Researcher: A loop phenylalanine stands out at this site, offering a binder both its ring and its backbone. It belongs to our target, a DUF4242 domain-containing protein from Actinomadura, possibly just one domain of it.

The target sequence is: MPRYLVQRNFADGLFIPVDADGAKACLDVVEENAKHGVTWVHSYVSPDKSVSYCIYDGPSPAAIREAAQAANLPADQITEVSVLDPYFYH

The starting nanobody is: QVQLQESGGGLVQAGGSLRLSCTASGRTDSVYVTGWFRQAPGKDREFVAAITRSGSITDNAGSVKGRFTISRDNAKNTVYLQMNSLKPEDTAVYYCAAGTVFVLRSAEFYDYWGQGTQVTVSS

The two are predicted to dock like this:
């Protein structure tokens, strides 16, 4: 399964609370992604919450864009990437 | 299918107060943010205030900070905007909006919109 880096811009910030609603919102996105064959691996978020860098496994950039659109999330850049992990060199 | 109904608008003298209400109905289980926007004639729609479903996060535009307070009553599925110390510049149609994404200020992340309620502040 190819891996993608998805950059999402939120000009005014994405503020997911650490509570039951934040958890449910994330699970809703995971459920929607699964309909498109897309798996969320993890994300990095800038300190001001204005940019997220989401790591996804999916069949194509088109599937990632469809999943993002259905979840009402931006997909400003999608770049195919490979994993580089120091553990691979031991 | 979420329906939003605003109420509480009207005519008020400068320095006065109004409380706007927004009641949500329908499939609200994925609505996480409710906000207020306003639009004066000939101007772009602007953010006023927003609150998360739990109430844990609130945000107010700088122009209304200290004068407007957003709150919610989950038992009534209603969000309130208490508007104090009103100025003629606050004259606008006020829109309630609801979103499924935790973005508070940006209108494009709000999926559902009410029809608006007129607020007129006379000098």
């Amino acid at each position: 399964m190819p891996r993608y880096l998805v950059q999402r811009n939120f000009a005014d910030g994405l503020f997911i609370p650490v509570d039951a609603d934040g958890a449910k919102a994330c699970l809703d996105v995971v459920e929607e992604n699964a309909k498109h064959g897309v798996t969320w691996v993890h994300s990095y978020v800038s300190p001001d919450k204005s940019v997220s860098y989401c790591i996804y496994d999916g069949p194509s950039p088109a599937a990632i864009r469809e999943a993002a659109q259905a979840a009402n999330l931006p997909a400003d850049q999608i770049t195919e990437v490979s994993v580089l992990d120091p553990y691979f060199y031991h | 299918q979420v329906q939003l109904q605003e109420s509480g608008g009207g005519l008020v003298q400068a320095g006065g107060s109004l409380r706007l209400s927004c009641t949500a109905s329908g499939r609200t289980d994925s609505v996480y943010v409710t906000g207020w926007f306003r639009q004066a004639p000939g101007k772009d729609r602007e953010f006023v205030a927003a609150i998360t479903r739990s109430g844990s996060i609130t945000d107010n535009a700088g122009s209304v900070k200290g004068r407007f307070t957003i709150s919610r009553d989950n038992a009534k599925n209603t969000v309130y905007l208490q508007m104090n110390s009103l100025k003629p510049e606050d004259t606008a149609v006020y829109y309630c909006a609801a979103g499924t994404v935790f973005v508070l200020r940006s209108a494009e992340f709000y999926d559902y919109w009410g029809q608006g309620t007129q607020v007129t502040v006379s000098s």

With each chain numbered sequentially rather than by an antibody scheme, how do they meet?

Modeller: All the structures and binding changes here come from prediction, not experiment. That phenylalanine is the target's F15, and the binder's F102, in CDR3, hydrogen-bonds to it backbone to backbone. The rest of CDR3 reaches the target's F10, D12, L14 and the loop from N72 to P74. CDR2 meets its P17, D19 and D21, while CDR1 lies along the helix bearing K24 and D28. Each mutant is compared with the reference, the best design so far.

Researcher: What does V103->M do in the binder's CDR3?

Modeller: It is predicted to bind much more weakly. The valine rests against the target's F10 and L14, whereas with methionine the nanobody has no reliable placement. Both side chains are hydrophobic, so the extra length may be the problem.

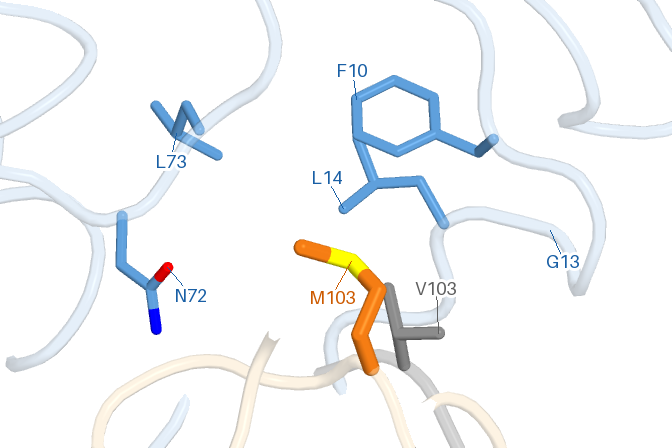
V103->M beside target F10, L14 and L73, with the old side chain gray, the new one orange and target residues blue. Dashes in these pictures mark polar contacts in a single prediction; the text follows the consensus of the predictions, so the two can differ.

Researcher: And R105->H, further along that loop?

Modeller: That mutant ranks lower. Both side chains lie against the target's D12, so the contacts alone don't explain it. Histidine is mostly neutral, and may suit an acidic neighbor less well than arginine does.

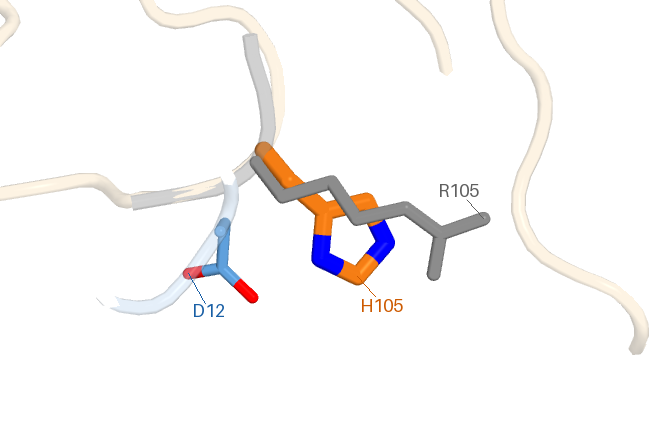
R105->H next to target D12.

Researcher: What about D29->L in CDR1?

Modeller: The calculation strongly disfavors it. The aspartate makes a backbone hydrogen bond to the target's K24, and the leucine mutant yields no trustworthy pose. Leucine has the same backbone, so I infer that a greasy side chain suits this polar spot or the loop's shape poorly.

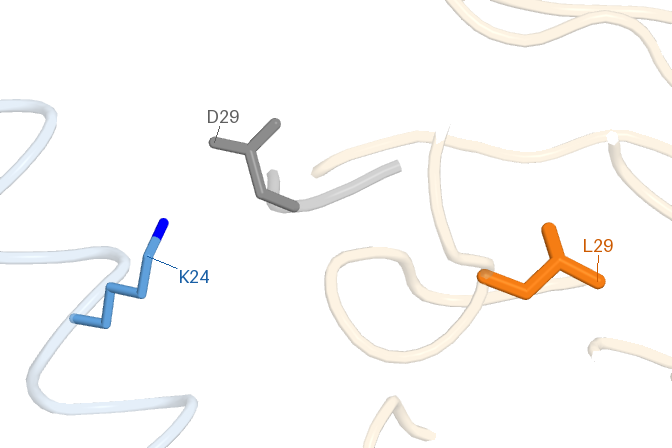
D29->L near target K24, with the mutant laid onto the earlier design's pose.

Researcher: Next door, how does S30->H fare?

Modeller: It ranks about level with the reference. The serine only grazes the target's K24 and D28, while histidine hydrogen-bonds to D28. A new bond need not be a net gain, perhaps because it replaces bonds to water.

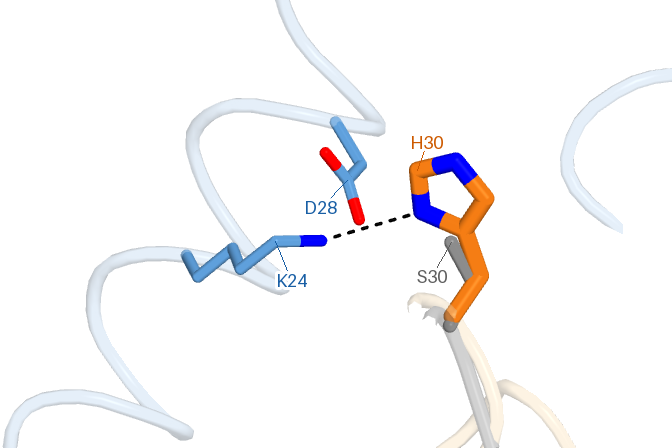
S30->H with target K24 and D28.

Researcher: And S30->N?

Modeller: Predicted binding is essentially unchanged. Asparagine brushes the target's K24 and D28 as lightly as serine does. Elsewhere, the binder's R53 comes near the likewise positive K24, with no evident net cost.

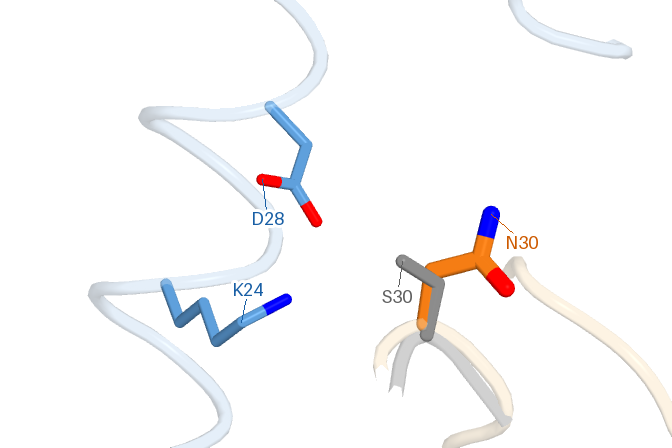
S30->N alongside target K24 and D28.

Researcher: Back in CDR3, what happens with F109->M?

Modeller: It makes a poorer predicted binder. The phenylalanine leans on the target's F10 and P74. Methionine loses that packing and gains a backbone hydrogen bond to the target's N72. A flat ring probably covers those nonpolar groups in a way the new bond cannot make up for.

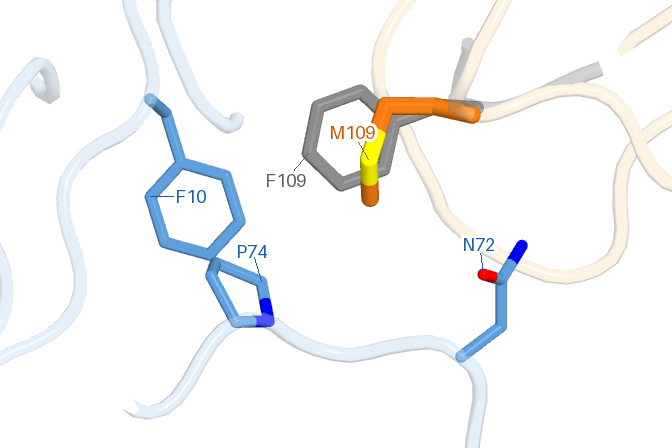
F109->M among target F10, N72 and P74.

Researcher: How about S106->G in the same loop?

Modeller: That is predicted to be tolerated, with little change either way. The serine hydrogen-bonds to the target's D12, which glycine hardly reaches. The bond therefore seems dispensable.

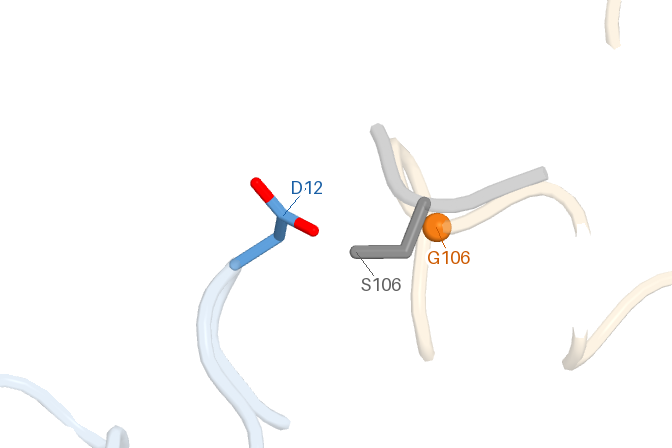
S106->G beside target D12.

Researcher: What does D29->N do in CDR1?

Modeller: The ranking hardly moves. Asparagine keeps the backbone hydrogen bond to the target's K24, and the binder's R53 again approaches that lysine. Taken with the leucine result, this suggests that position 29 needs a small polar side chain, though not necessarily a charge.

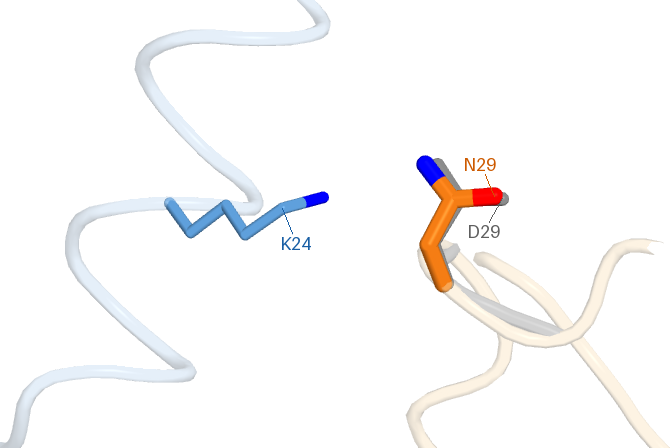
D29->N next to target K24.

Researcher: And F102->Y, opposite the target's F15?

Modeller: This mutant is predicted to bind more tightly and becomes the reference. Tyrosine keeps the backbone bond with F15 and the packing against the target's F15, I16, P17, G22 and A25, but no longer packs against its D21. The binder's S54 gains a backbone hydrogen bond to D21, and its R53 sits near the target's K24. The added hydroxyl has no evident bonding partner, so the benefit may come from a small resettling of the interface.

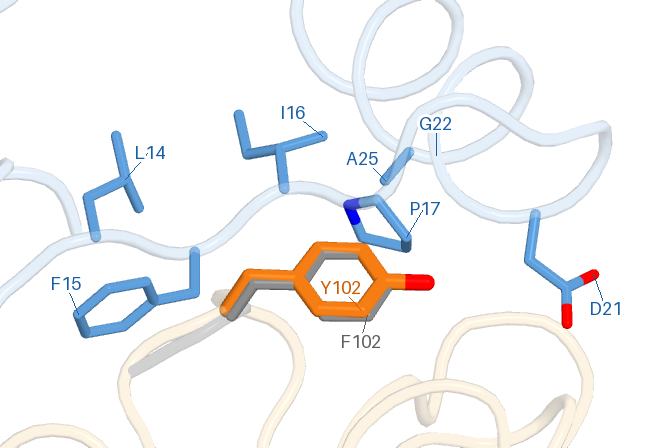
F102->Y amid target F15, I16, P17, D21, G22 and A25.

Researcher: With that tyrosine in place, what about I57->V in CDR2?

Modeller: The calculation disfavors it. Isoleucine touches the target's P17, while valine keeps no consistent contact. One carbon shorter, it apparently cannot reach the proline ring.

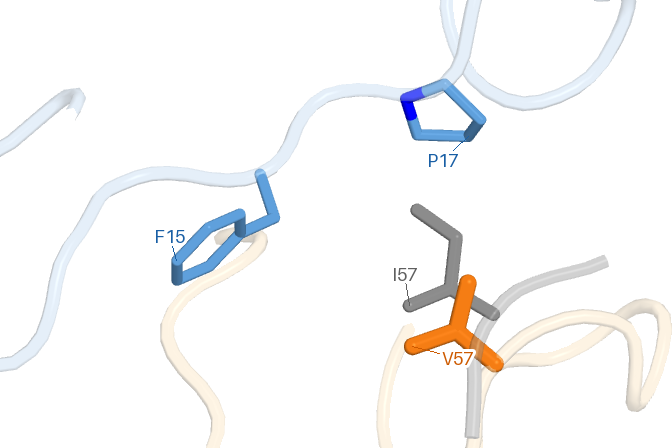
I57->V near target F15 and P17.

Researcher: What of D111->Q, near the end of CDR3?

Modeller: It is predicted to be advantageous, so the reference now carries both Y102 and Q111. The aspartate hydrogen-bonds to the target's N72. Glutamine rests against N72 instead, and the binder's T100 takes up hydrogen bonding to it. That pairing may hold N72 better, and shedding a negative charge could help on an acidic target, but this mutant cannot separate the two effects.

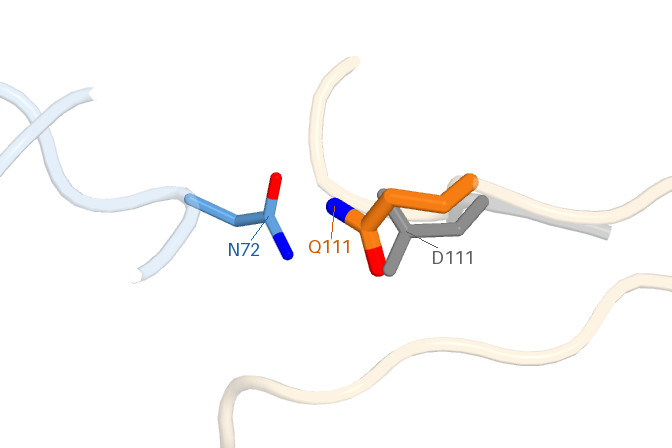
D111->Q beside target N72.

Researcher: How does Y102->S compare with that reference?

Modeller: It ranks far lower. Tyrosine spans the target's surface from F15 to A25, and with serine no dependable binding arrangement emerges. Serine could in principle make the same backbone bond, but it would leave the ring's space empty.

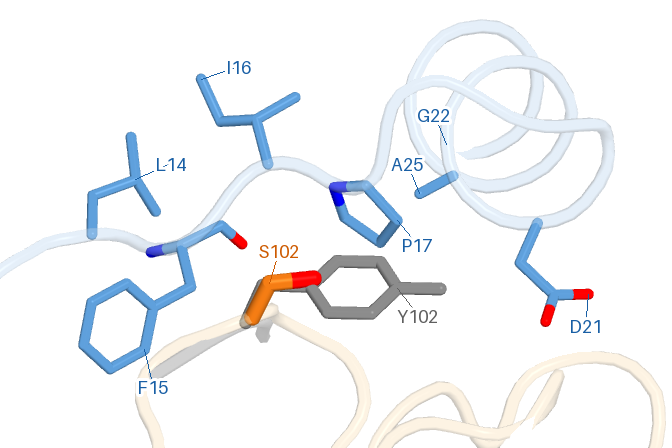
Y102->S with target F15, I16, P17, G22 and A25.

Researcher: And S54->Y in CDR2?

Modeller: That is predicted to be severely damaging. The serine hydrogen-bonds to the target's D19 and makes a backbone bond to its D21, while the tyrosine mutant cannot be placed with confidence. A bulky ring probably doesn't fit where a short hydroxyl side chain approaches these acids so closely.

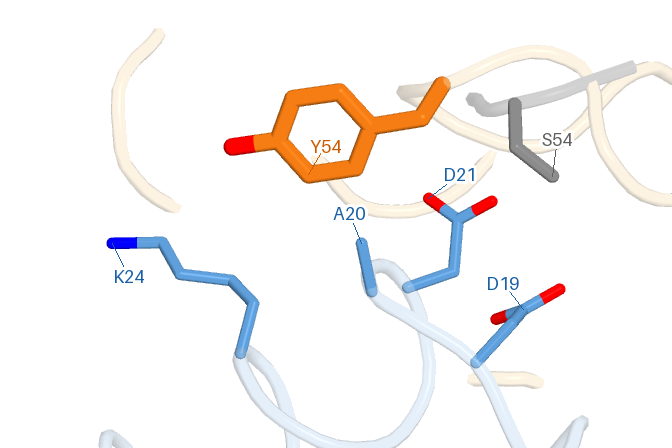
S54->Y near target D19, A20, D21 and K24.

Researcher: What does Y102->N give in CDR3?

Modeller: A much poorer predicted binder. Tyrosine's packing around the target's I16 and P17 gives way to an uncertain pose. Asparagine is larger than serine, but its polar amide seems no substitute for a ring on this largely nonpolar patch.

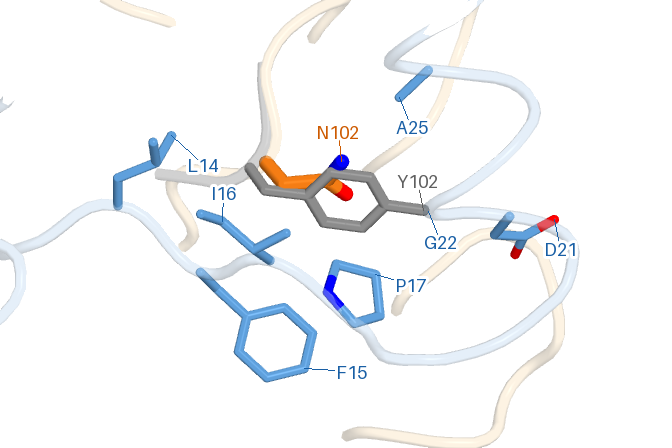
Y102->N among target F15, I16, P17, G22 and A25.

Researcher: In CDR1, how about S30->K?

Modeller: The calculation is about indifferent to it. Lysine lies against the target's D28, which serine only skims, yet forms no salt bridge. With histidine and asparagine also making no difference, position 30 looks like a permissive edge of the interface.

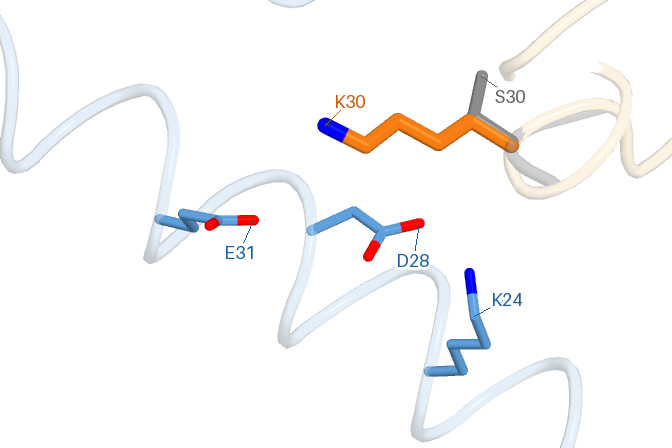
S30->K with target K24, D28 and E31.

Researcher: And Y102->T in CDR3?

Modeller: It is predicted to bind far more weakly, and its pose is unreliable. Threonine offers a hydroxyl and a methyl group, presumably too little to bridge the target's F15 and A25 as tyrosine does.

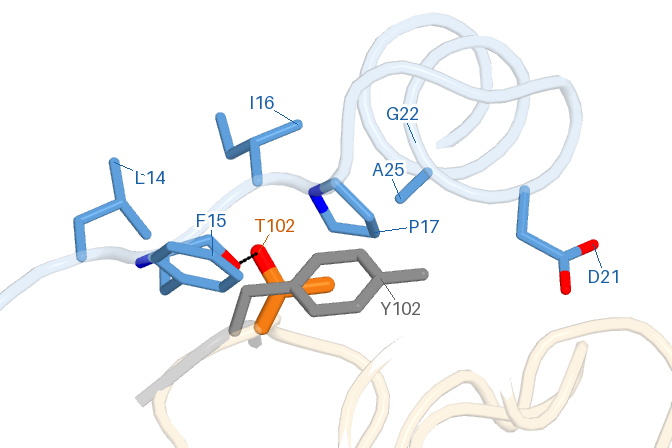
Y102->T beside target F15, I16, P17, G22 and A25.

Researcher: What about Y102->E?

Modeller: That mutation is heavily disfavored by the calculation. No credible pose remains to compare with tyrosine's packing. Glutamate would put a negative charge on a nonpolar patch near the target's D21, but the neutral replacements also rank far lower, so losing the ring is the likelier common cause.

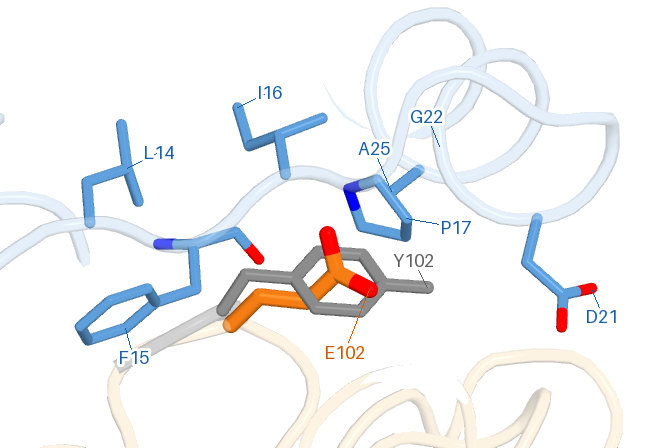
Y102->E amid target F15, I16, P17, D21, G22 and A25.

Researcher: Further along CDR3, how does S106->Y do?

Modeller: It ranks far below the reference. Tyrosine trades serine's hydrogen bond to the target's D12 for packing against D12 and neighboring A11. The binder's R105 gains a salt bridge to D12, but its D59 also comes close to that acid, charge against like charge. Since glycine is tolerated here, bulk and the resulting rearrangement are likelier causes than the lost bond.

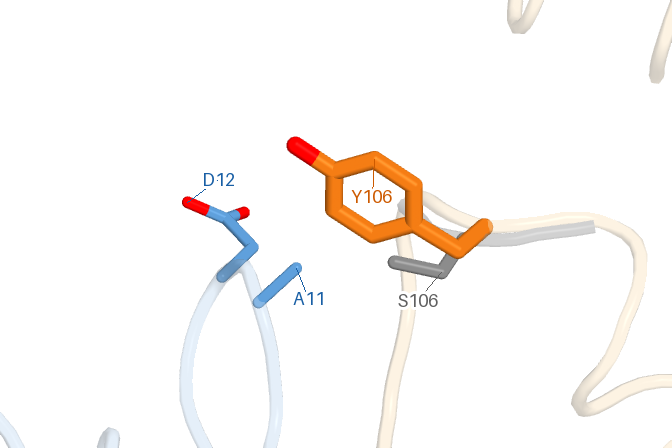
S106->Y next to target A11 and D12.

Researcher: And V103->I?

Modeller: It is a poorer predicted binder. Isoleucine keeps valine's contact with the target's F10 but loses L14. The binder's F109 also leaves F10, and its T100 stops bonding to the target's N72. New hydrogen bonds, from the binder's S30 to D28 and from the F109 backbone to N72, don't compensate. Together with the methionine result, this suggests there is little room for anything larger than valine.

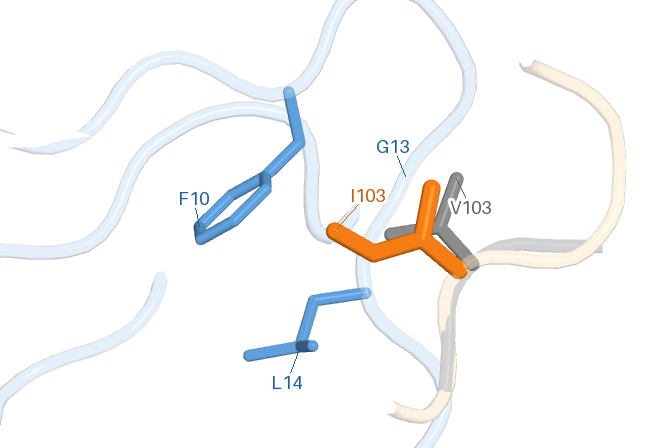
V103->I with target F10, G13 and L14.

Researcher: Which design comes out best overall?

Modeller: The one carrying F102->Y and D111->Q. It ranks far higher than the starting nanobody, although its modelled interface is only moderately certain.

Its sequence is: QVQLQESGGGLVQAGGSLRLSCTASGRTDSVYVTGWFRQAPGKDREFVAAITRSGSITDNAGSVKGRFTISRDNAKNTVYLQMNSLKPEDTAVYYCAAGTVYVLRSAEFYQYWGQGTQVTVSS

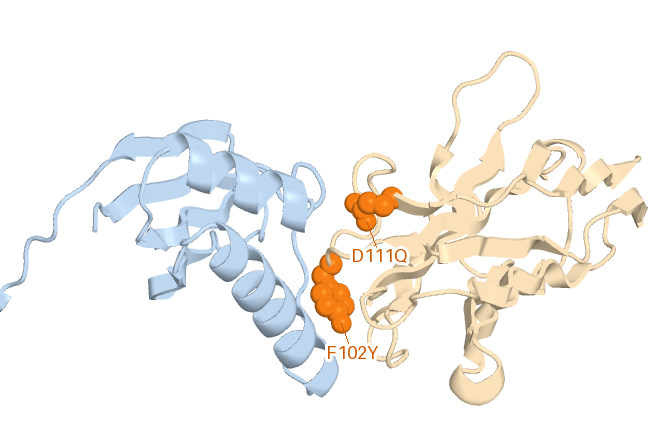
The final complex, with the target pale blue, the binder pale orange and the side chains changed by F102->Y and D111->Q as orange spheres.

Researcher: So what does this target want from a binder?

Modeller: The predictions favor a closely fitted, largely nonpolar center. Binder position 102 wants an aromatic ring, preferably tyrosine, lying across the target's F15, I16, P17, G22 and A25 while its backbone pairs with F15. Valine at 103 suits the target's F10 and L14, phenylalanine at 109 covers its F10 and P74, and isoleucine at 57 reaches its P17.

Around that center, they favor small polar residues: serine at binder position 54 by the target's D19 and D21, and aspartate or asparagine at 29 by its K24. Near the target's D12, arginine is preferred to histidine at 105, and 106 should stay small. Glutamine is preferred to aspartate at 111, against the target's N72, while position 30 accepts varied polar side chains. The binder's Y32, R53, V101 and L104 also make contacts, but no mutant tests them.

The calculation argues against small or charged replacements for the ring at 102, larger side chains at 103, bulky rings at 54 or 106, and leucine at 29. An added hydrogen bond or salt bridge is not enough in itself, particularly when it comes at the cost of packing or fit.